A binder at this site has a mixed chemical problem to solve: it must cover greasy side chains on the target's helices while accommodating the polar backbone and charged groups of neighboring loops. The target is a CbiX/SirB N-terminal domain-containing protein from Betaproteobacteria, and the design is a 76-residue minibinder. All structures and outcomes here are computed, so experiments might show otherwise.

Target sequence: MSQEDCIARVYSSHAPACSPYRDVCARTMTAEPLVLFAHGARDARWAEPFEAIRTALQAQQPTRRIELAFLEFMQPSLDEVAAALHADGVERALVVPLFLATGGHLRRDLPAMVEAIGVRFPGLEFRIEAPLGESPAMRRAIVDWLAGM

Starting binder: RRATPAEREFVRLLFRQLRLEIAHEIGADPSGPLPSSGIRDPEFRRAAERMIRLIERLARATGMDAEWDEFAARIS

Computed backbone of the complex, before any changes:
Amino acid sequence: MSQEDCIARVYSSHAPACSPYRDVCARTMTAEPLVLFAHGARDARWAEPFEAIRTALQAQQPTRRIELAFLEFMQPSLDEVAAALHADGVERALVVPLFLATGGHLRRDLPAMVEAIGVRFPGLEFRIEAPLGESPAMRRAIVDWLAGM
Amino acid sequence: RRATPAEREFVRLLFRQLRLEIAHEIGADPSGPLPSSGIRDPEFRRAAERMIRLIERLARATGMDAEWDEFAARIS
Repeated sequence: MSQEDCIARVYSSHAPACSPYRDVCARTMTAEPLVLFAHGARDARWAEPFEAIRTALQAQQPTRRIELAFLEFMQPSLDEVAAALHADGVERALVVPLFLATGGHLRRDLPAMVEAIGVRFPGLEFRIEAPLGESPAMRRAIVDWLAGM
Repeated sequence: RRATPAEREFVRLLFRQLRLEIAHEIGADPSGPLPSSGIRDPEFRRAAERMIRLIERLARATGMDAEWDEFAARIS
């Protein structure tokens, strides 16, 4: 059952302006969309673990928009995800680069791609998180795992 | 405590991902040799070297020395 069908069936009911159900919906719809950004590969099997991560995270956060985009070889690209988000009226999204090692060219190219997206899709703003391999939380989790062995 | 199959599979994921990233950086097929001499960007080289050391520790801790030896030979 789609959310649109649910909303259409409820809109005729009389409800107070400060309904708790309205507050819950507003809270779940304010979660910033997440764009997991991976390199991609000619052999799509290289990206299977990242699709598994997206699926598991979506299951934990069912109302959050969670997308997986690729730099090359595979679809959707970051630009294609941006177009879809923009068409749906999304104003902000968080890009999480799924890279273990980040060189100087990617460090320049990703912000440049995001800037170009902002020009192409006015009203949509991407923010960029630290790459996976530079995440202190990820490093801490791996070290703790090793220490527990 | 021995590493679980899931923990060893996670270490294999890190091997695969770093191979892909190095291959992209040097313009090589990730299934083939990945000579580190092809890395021209010193910032990438430093980041990759840090990750290689972390993955080596994970491989030793999880009993994956043979897989580590193959990975290291591929990127040396």

Each trial makes substitutions in the parent, the best binder so far, and only a predicted improvement is carried forward.

## Trial 1: R19F

Binder R19, on helix 1, rests against target W46. True or false: R19F binds less tightly than the parent?

Prediction: True, it binds less tightly. F19 finds no lasting contact, and binder R16 loses its hydrogen bond to the target's R45 backbone. Flexible arginine probably reaches W46 where a rigid ring cannot.

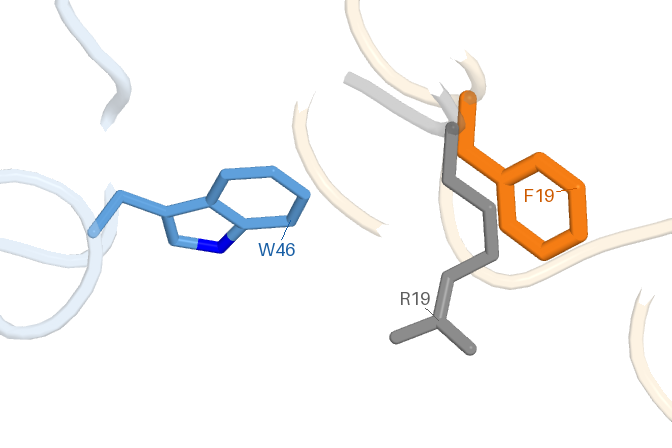
R19F beside target W46, with the old side chain gray, the new one orange and target residues blue. Each close-up shows one of several predicted models, with close polar atoms joined by dashes; the text counts only contacts that most of the models share.

## Trial 2: Q17I

Binder Q17, on helix 1, lies against target F50 and L100. Does Q17I retain less affinity than the parent?

Prediction: No, it holds far more and becomes the parent. I17 keeps both partners, and binder L13 gains target I53. Isoleucine likely suits this oily patch because it buries no polar amide.

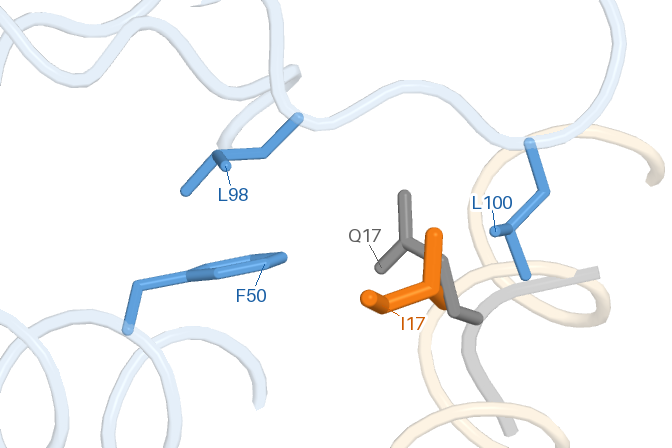
Q17I with target F50, L98 and L100.

## Trial 3: E7K

Binder E7, early in helix 1, touches and hydrogen-bonds to target W145. What does E7K do to binding?

Prediction: Nothing notable; binding holds steady. K7 still touches W145 without the hydrogen bond, and binder E43 gains contact with target G104. Neither that bond nor the negative charge seems essential.

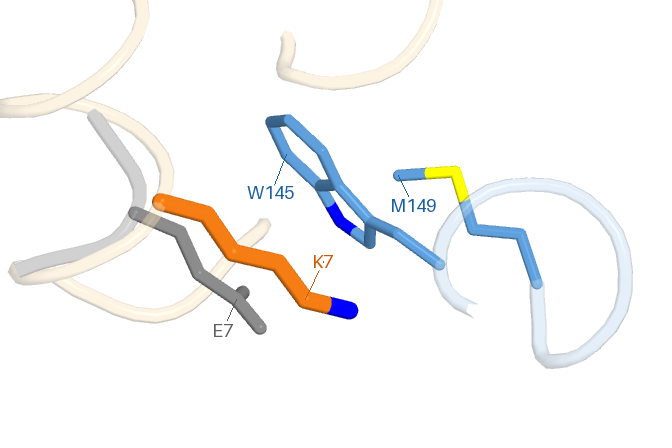
E7K with target W145 and M149.

## Trial 4: F44L

Binder F44, on helix 2, covers target loop residues A101 and G103. What is the call on F44L: keep, cut or indifferent?

Prediction: Cut; binding worsens. L44 keeps both partners and adds target T102, so the contacts do not explain the loss. A flat ring may fit this loop better.

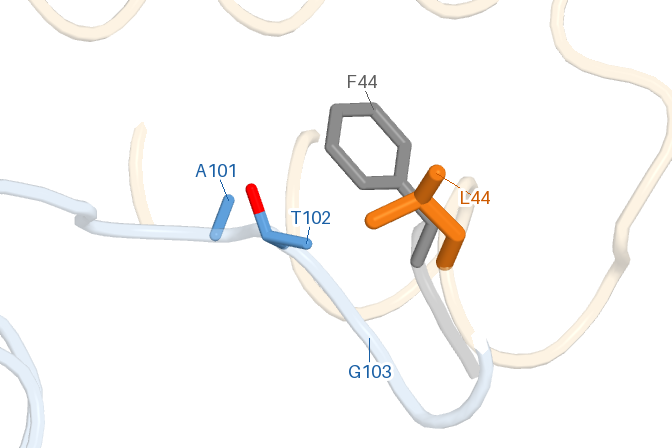
F44L with target A101, T102 and G103.

## Trial 5: I17R/W68F

Binder I17 meets target F50 and L100, while binder W68, on helix 3, has no stable target contact. Might I17R/W68F make a weaker binder?

Prediction: Yes, a far weaker one. No bound arrangement is modelled reliably. A charge forced into the oily patch is a plausible cause, though neither substitution is tested alone.

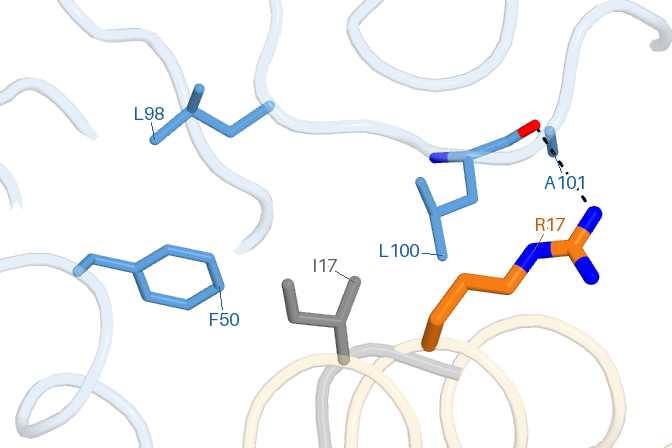
I17R with target F50, L98, L100 and A101.

## Trial 6: E21Q/T62A

Binder E21, on helix 1, touches target H39, F99 and L100 and hydrogen-bonds to the L100 and A101 backbone. Binder T62, on helix 2, touches target W145. Does E21Q/T62A compromise recognition?

Prediction: No, recognition improves, and both substitutions enter the parent. Q21 keeps F99 and the backbone bonds, and A62 still meets W145. Glutamine may sit more easily against the loop, but either substitution could be responsible.

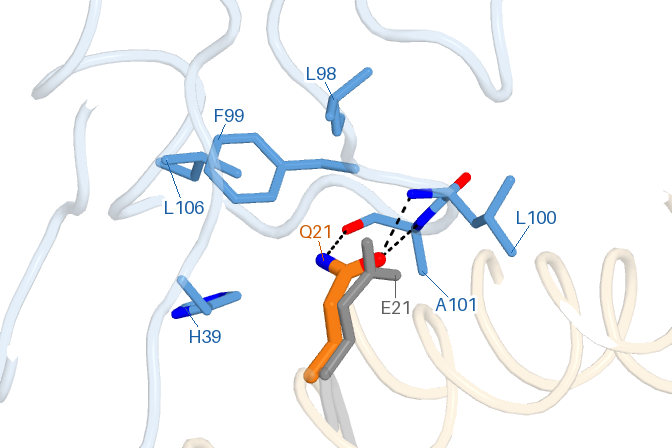
E21Q with target H39, F99, L100 and A101.

## Trial 7: S31A

Binder loop residue S31 only grazes target W46. True or false: S31A binds less tightly than the parent?

Prediction: False; binding is roughly equal. Alanine makes the same glancing contact, suggesting that the serine hydroxyl contributes little.

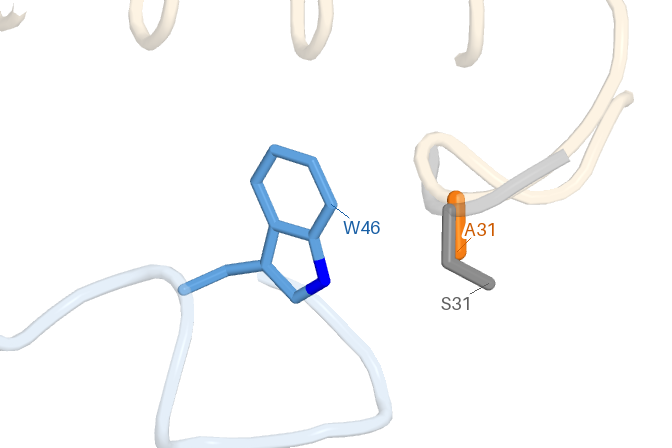
S31A beside target W46.

## Trial 8: S31R

Binder S31 remains at the fringe of target W46. Does S31R retain less affinity than the parent?

Prediction: Yes, far less. R31 lies against W46 and forms a salt bridge with target D43, but also approaches positively charged target R45. Binder F10 loses target M138 and I142. Repulsion or bulk may outweigh the new bridge.

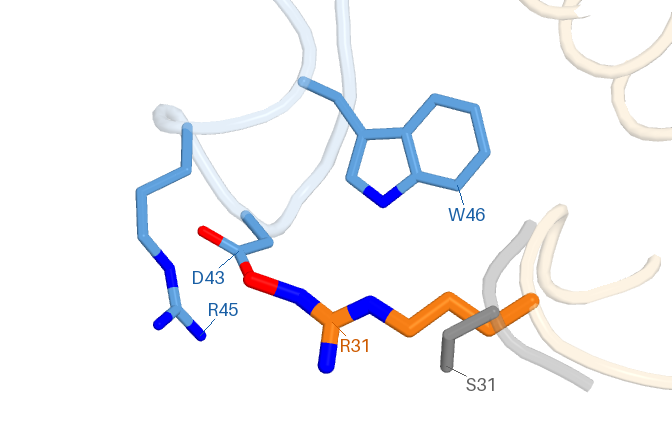
S31R with target D43, R45 and W46.

## Trial 9: Q21D

Binder Q21 touches target F99 and hydrogen-bonds to the L100 and A101 backbone. What does Q21D do to binding?

Prediction: It strengthens binding, giving a new parent. D21 keeps those contacts and adds a hydrogen bond to target H39, while binder S31 gains one to target W46. A short carboxylate may engage the backbone NH groups with less flexibility to surrender.

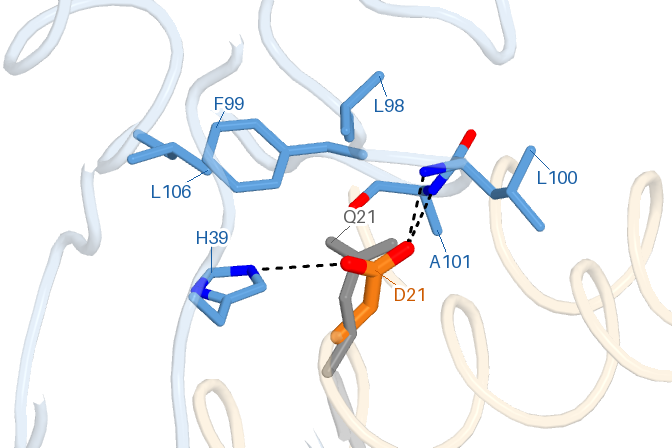
Q21D with target H39, F99, L100 and A101.

## Trial 10: V11W/F44W

Binder V11, on helix 1, touches target W145, and binder F44 covers target A101 through G103. Is V11W/F44W one to keep, cut or shrug at?

Prediction: Cut; binding worsens greatly. W11 still meets W145, but W44 loses target T102. Binder E43 loses its salt bridge to target R107, and binder A47 leaves target A101. Crowding from either tryptophan could be the cause.

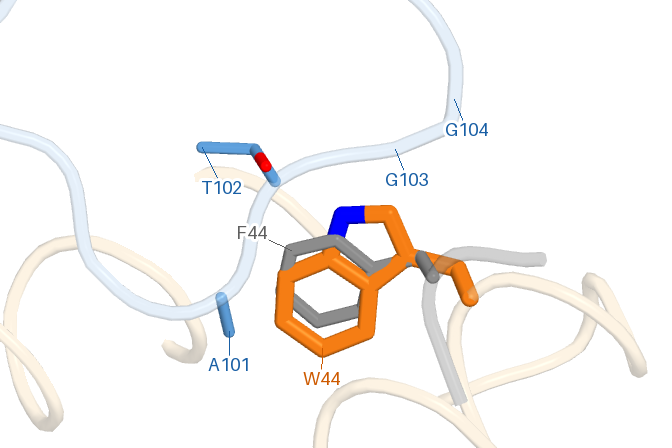
F44W with target A101 through G104.

## Trial 11: L14N

Binder L14, on helix 1, leans on target L100. Would L14N make this a weaker binder?

Prediction: Yes, much weaker. The modelled complex is too uncertain to assign contacts. Asparagine presumably pays to shed water beside a leucine side chain that offers no hydrogen bond in return.

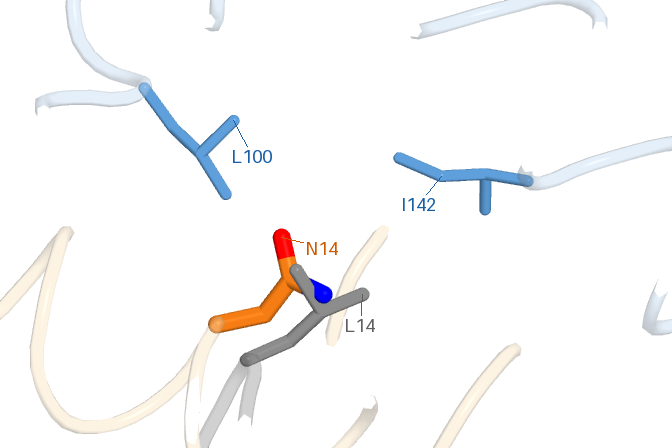
L14N with target L100 and I142.

## Trial 12: S31D

Binder S31 now hydrogen-bonds to target W46. Does S31D compromise recognition?

Prediction: No, recognition is essentially unaffected. D31 keeps the bond and presses against W46, but sits near negatively charged target D43. The effects may cancel.

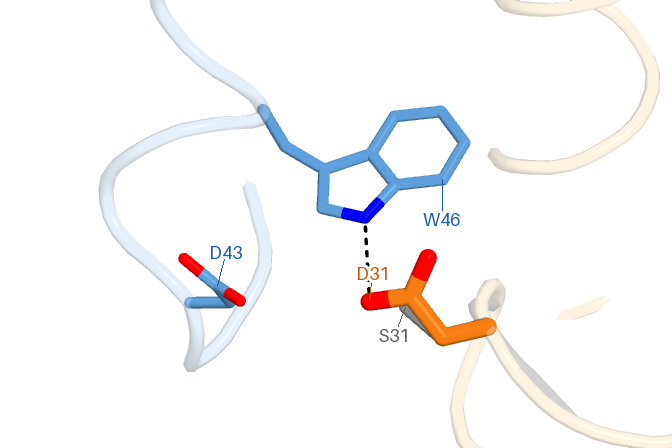
S31D with target D43 and W46.

## Trial 13: F44M/L58Y

On binder helix 2, F44 covers target A101 through G103, and L58 nestles among target I142, W145 and L146. True or false: F44M/L58Y binds less tightly than the parent?

Prediction: True, by a wide margin. Both new residues keep the same partners, but binder L54 loses target I142, and binder S31 its bond to target W46. Tyrosine may crowd its site, or methionine may replace the ring poorly.

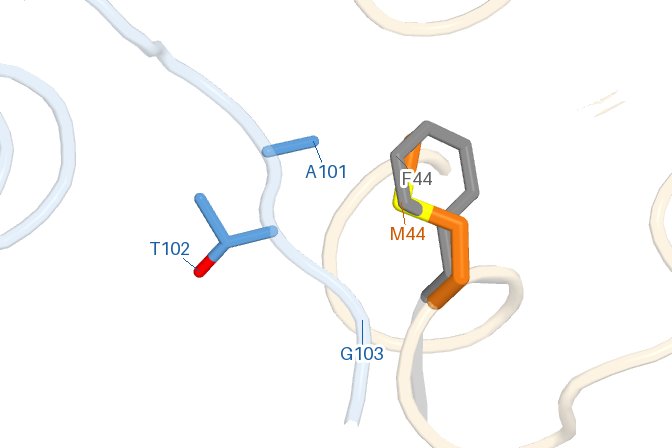
F44M with target A101, T102 and G103.

## Trial 14: R19D/P30L

Binder R19 touches target W46, and binder loop residue P30 touches target A41 and W46. Does R19D/P30L retain less affinity than the parent?

Prediction: Yes, it retains less. D19 scarcely reaches W46, L30 loses A41, and binder L20 and S31 lose their W46 contacts. The pair seems to loosen the enclosure around this tryptophan.

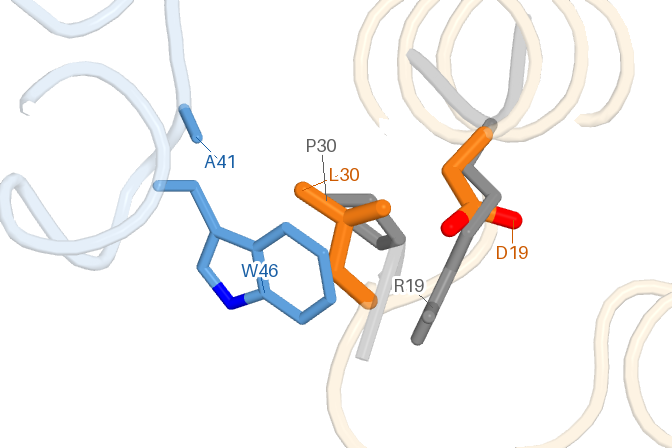
R19D/P30L with target A41 and W46.

## Trial 15: D21E

Binder D21 touches target F99 and hydrogen-bonds to target H39 and the L100 and A101 backbone. How does D21E affect binding?

Prediction: It weakens binding. E21 keeps the backbone bonds but merely touches H39, while binder I17 loses target F99 and binder L18 loses target L100. With charge unchanged, the extra length probably disturbs the fit.

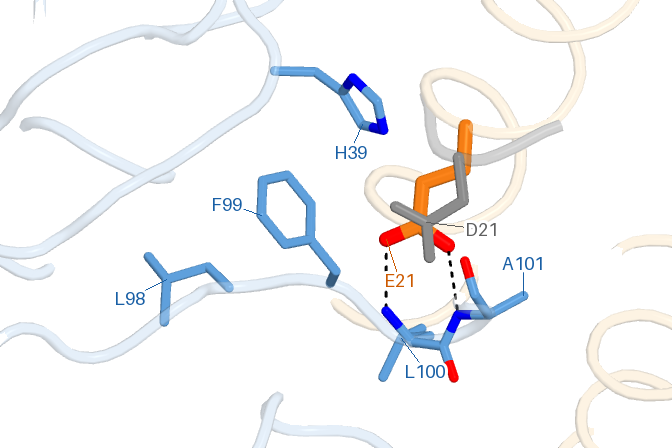
D21E with target H39, F99, L100 and A101.

## Trial 16: H24T

Binder H24, late in helix 1, touches target H39, L71 and E72, hydrogen-bonding to E72. What is the verdict on H24T: keep, cut or indifferent?

Prediction: Indifferent; binding is flat. T24 preserves the H39 contact and E72 bond, which may suffice. Binder D21 loses its bond to H39, suggesting that this bond alone does not explain aspartate's advantage.

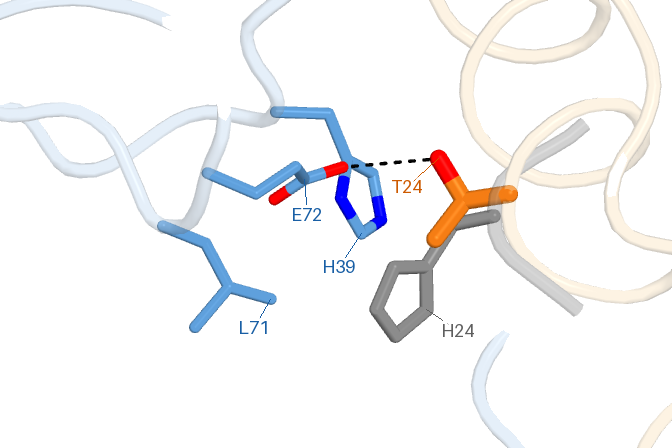
H24T with target H39, L71 and E72.

## Trial 17: R16A

Binder R16, on helix 1, lies across target W46 and P49. Might R16A make a weaker binder?

Prediction: Not weaker, just about equivalent. A16 only brushes W46, so the arginine's contacts appear to bring little net benefit.

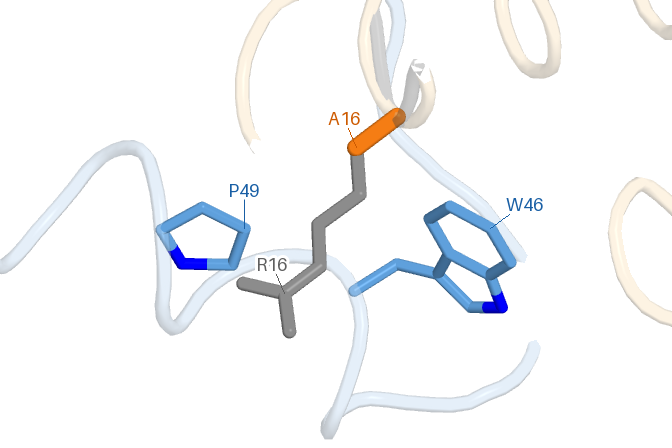
R16A with target W46 and P49.

## Trial 18: R1A

The binder's terminal R1 skims target W145, G148 and M149. Does R1A compromise recognition?

Prediction: No, recognition is about the same. A1 has no persistent target contact, consistent with a chain end that contributes little.

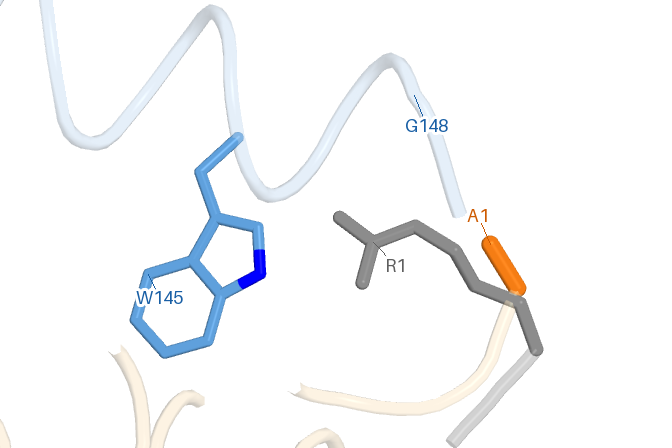
R1A with target W145 and G148.

## Trial 19: E7F/S31Y

Binder E7 touches and hydrogen-bonds to target W145, and binder S31 hydrogen-bonds to target W46. True or false: E7F/S31Y binds less tightly than the parent?

Prediction: True, far less tightly. F7 touches W145, and Y31 meets W46 and hydrogen-bonds to target D43, but binder V11, L58 and A62 all lose W145. Either new ring might displace existing packing.

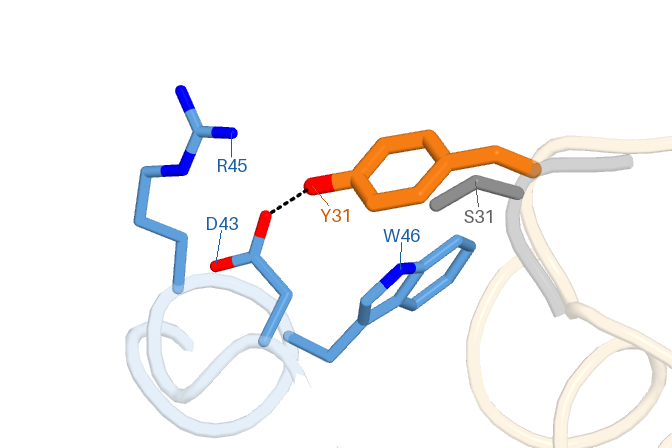
S31Y with target D43, R45 and W46.

## What does this target want from a binder?

The best design comes from trial 9 and carries Q17I/E21D/T62A relative to the start. Its predicted binding is far better than the starting binder's, and its interface is modelled with confidence.

Final binder: RRATPAEREFVRLLFRILRLDIAHEIGADPSGPLPSSGIRDPEFRRAAERMIRLIERLARAAGMDAEWDEFAARIS

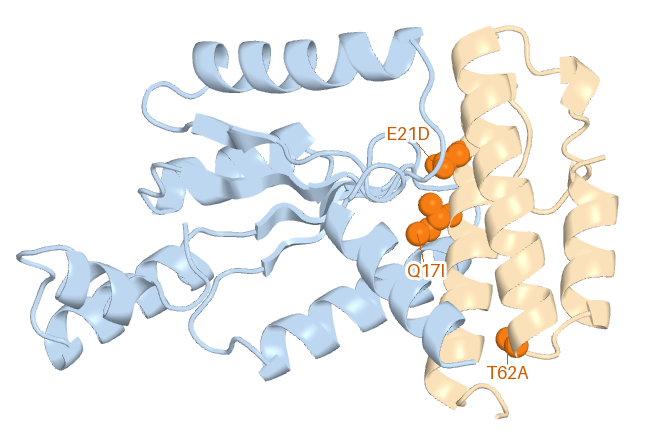
The final complex, with the target pale blue, the binder pale orange and side chains that differ from the start as orange spheres.

The predictions favor nonpolar binder side chains around target F50 and L100, notably L14 and I17, beside a short hydrogen-bond acceptor for the target's L100 and A101 backbone. At that binder position, 21, aspartate does better than glutamine or glutamate. They also prefer binder F44 to leucine over the target's A101 to G103 loop, and binder R19 to phenylalanine beside target W46. Binder V11, L58 and A62 surround target W145, where modest nonpolar side chains look suitable, though these positions change only in paired substitutions.

Binder positions 1, 7, 16, 24 and 31 each tolerate some change, with 31 accepting the small residues tried. The predictions argue against arginine at 31, polar groups in the oily patch and, less certainly, larger aromatic rings added to the interface. A new contact may be worth little if it unsettles the packing already there.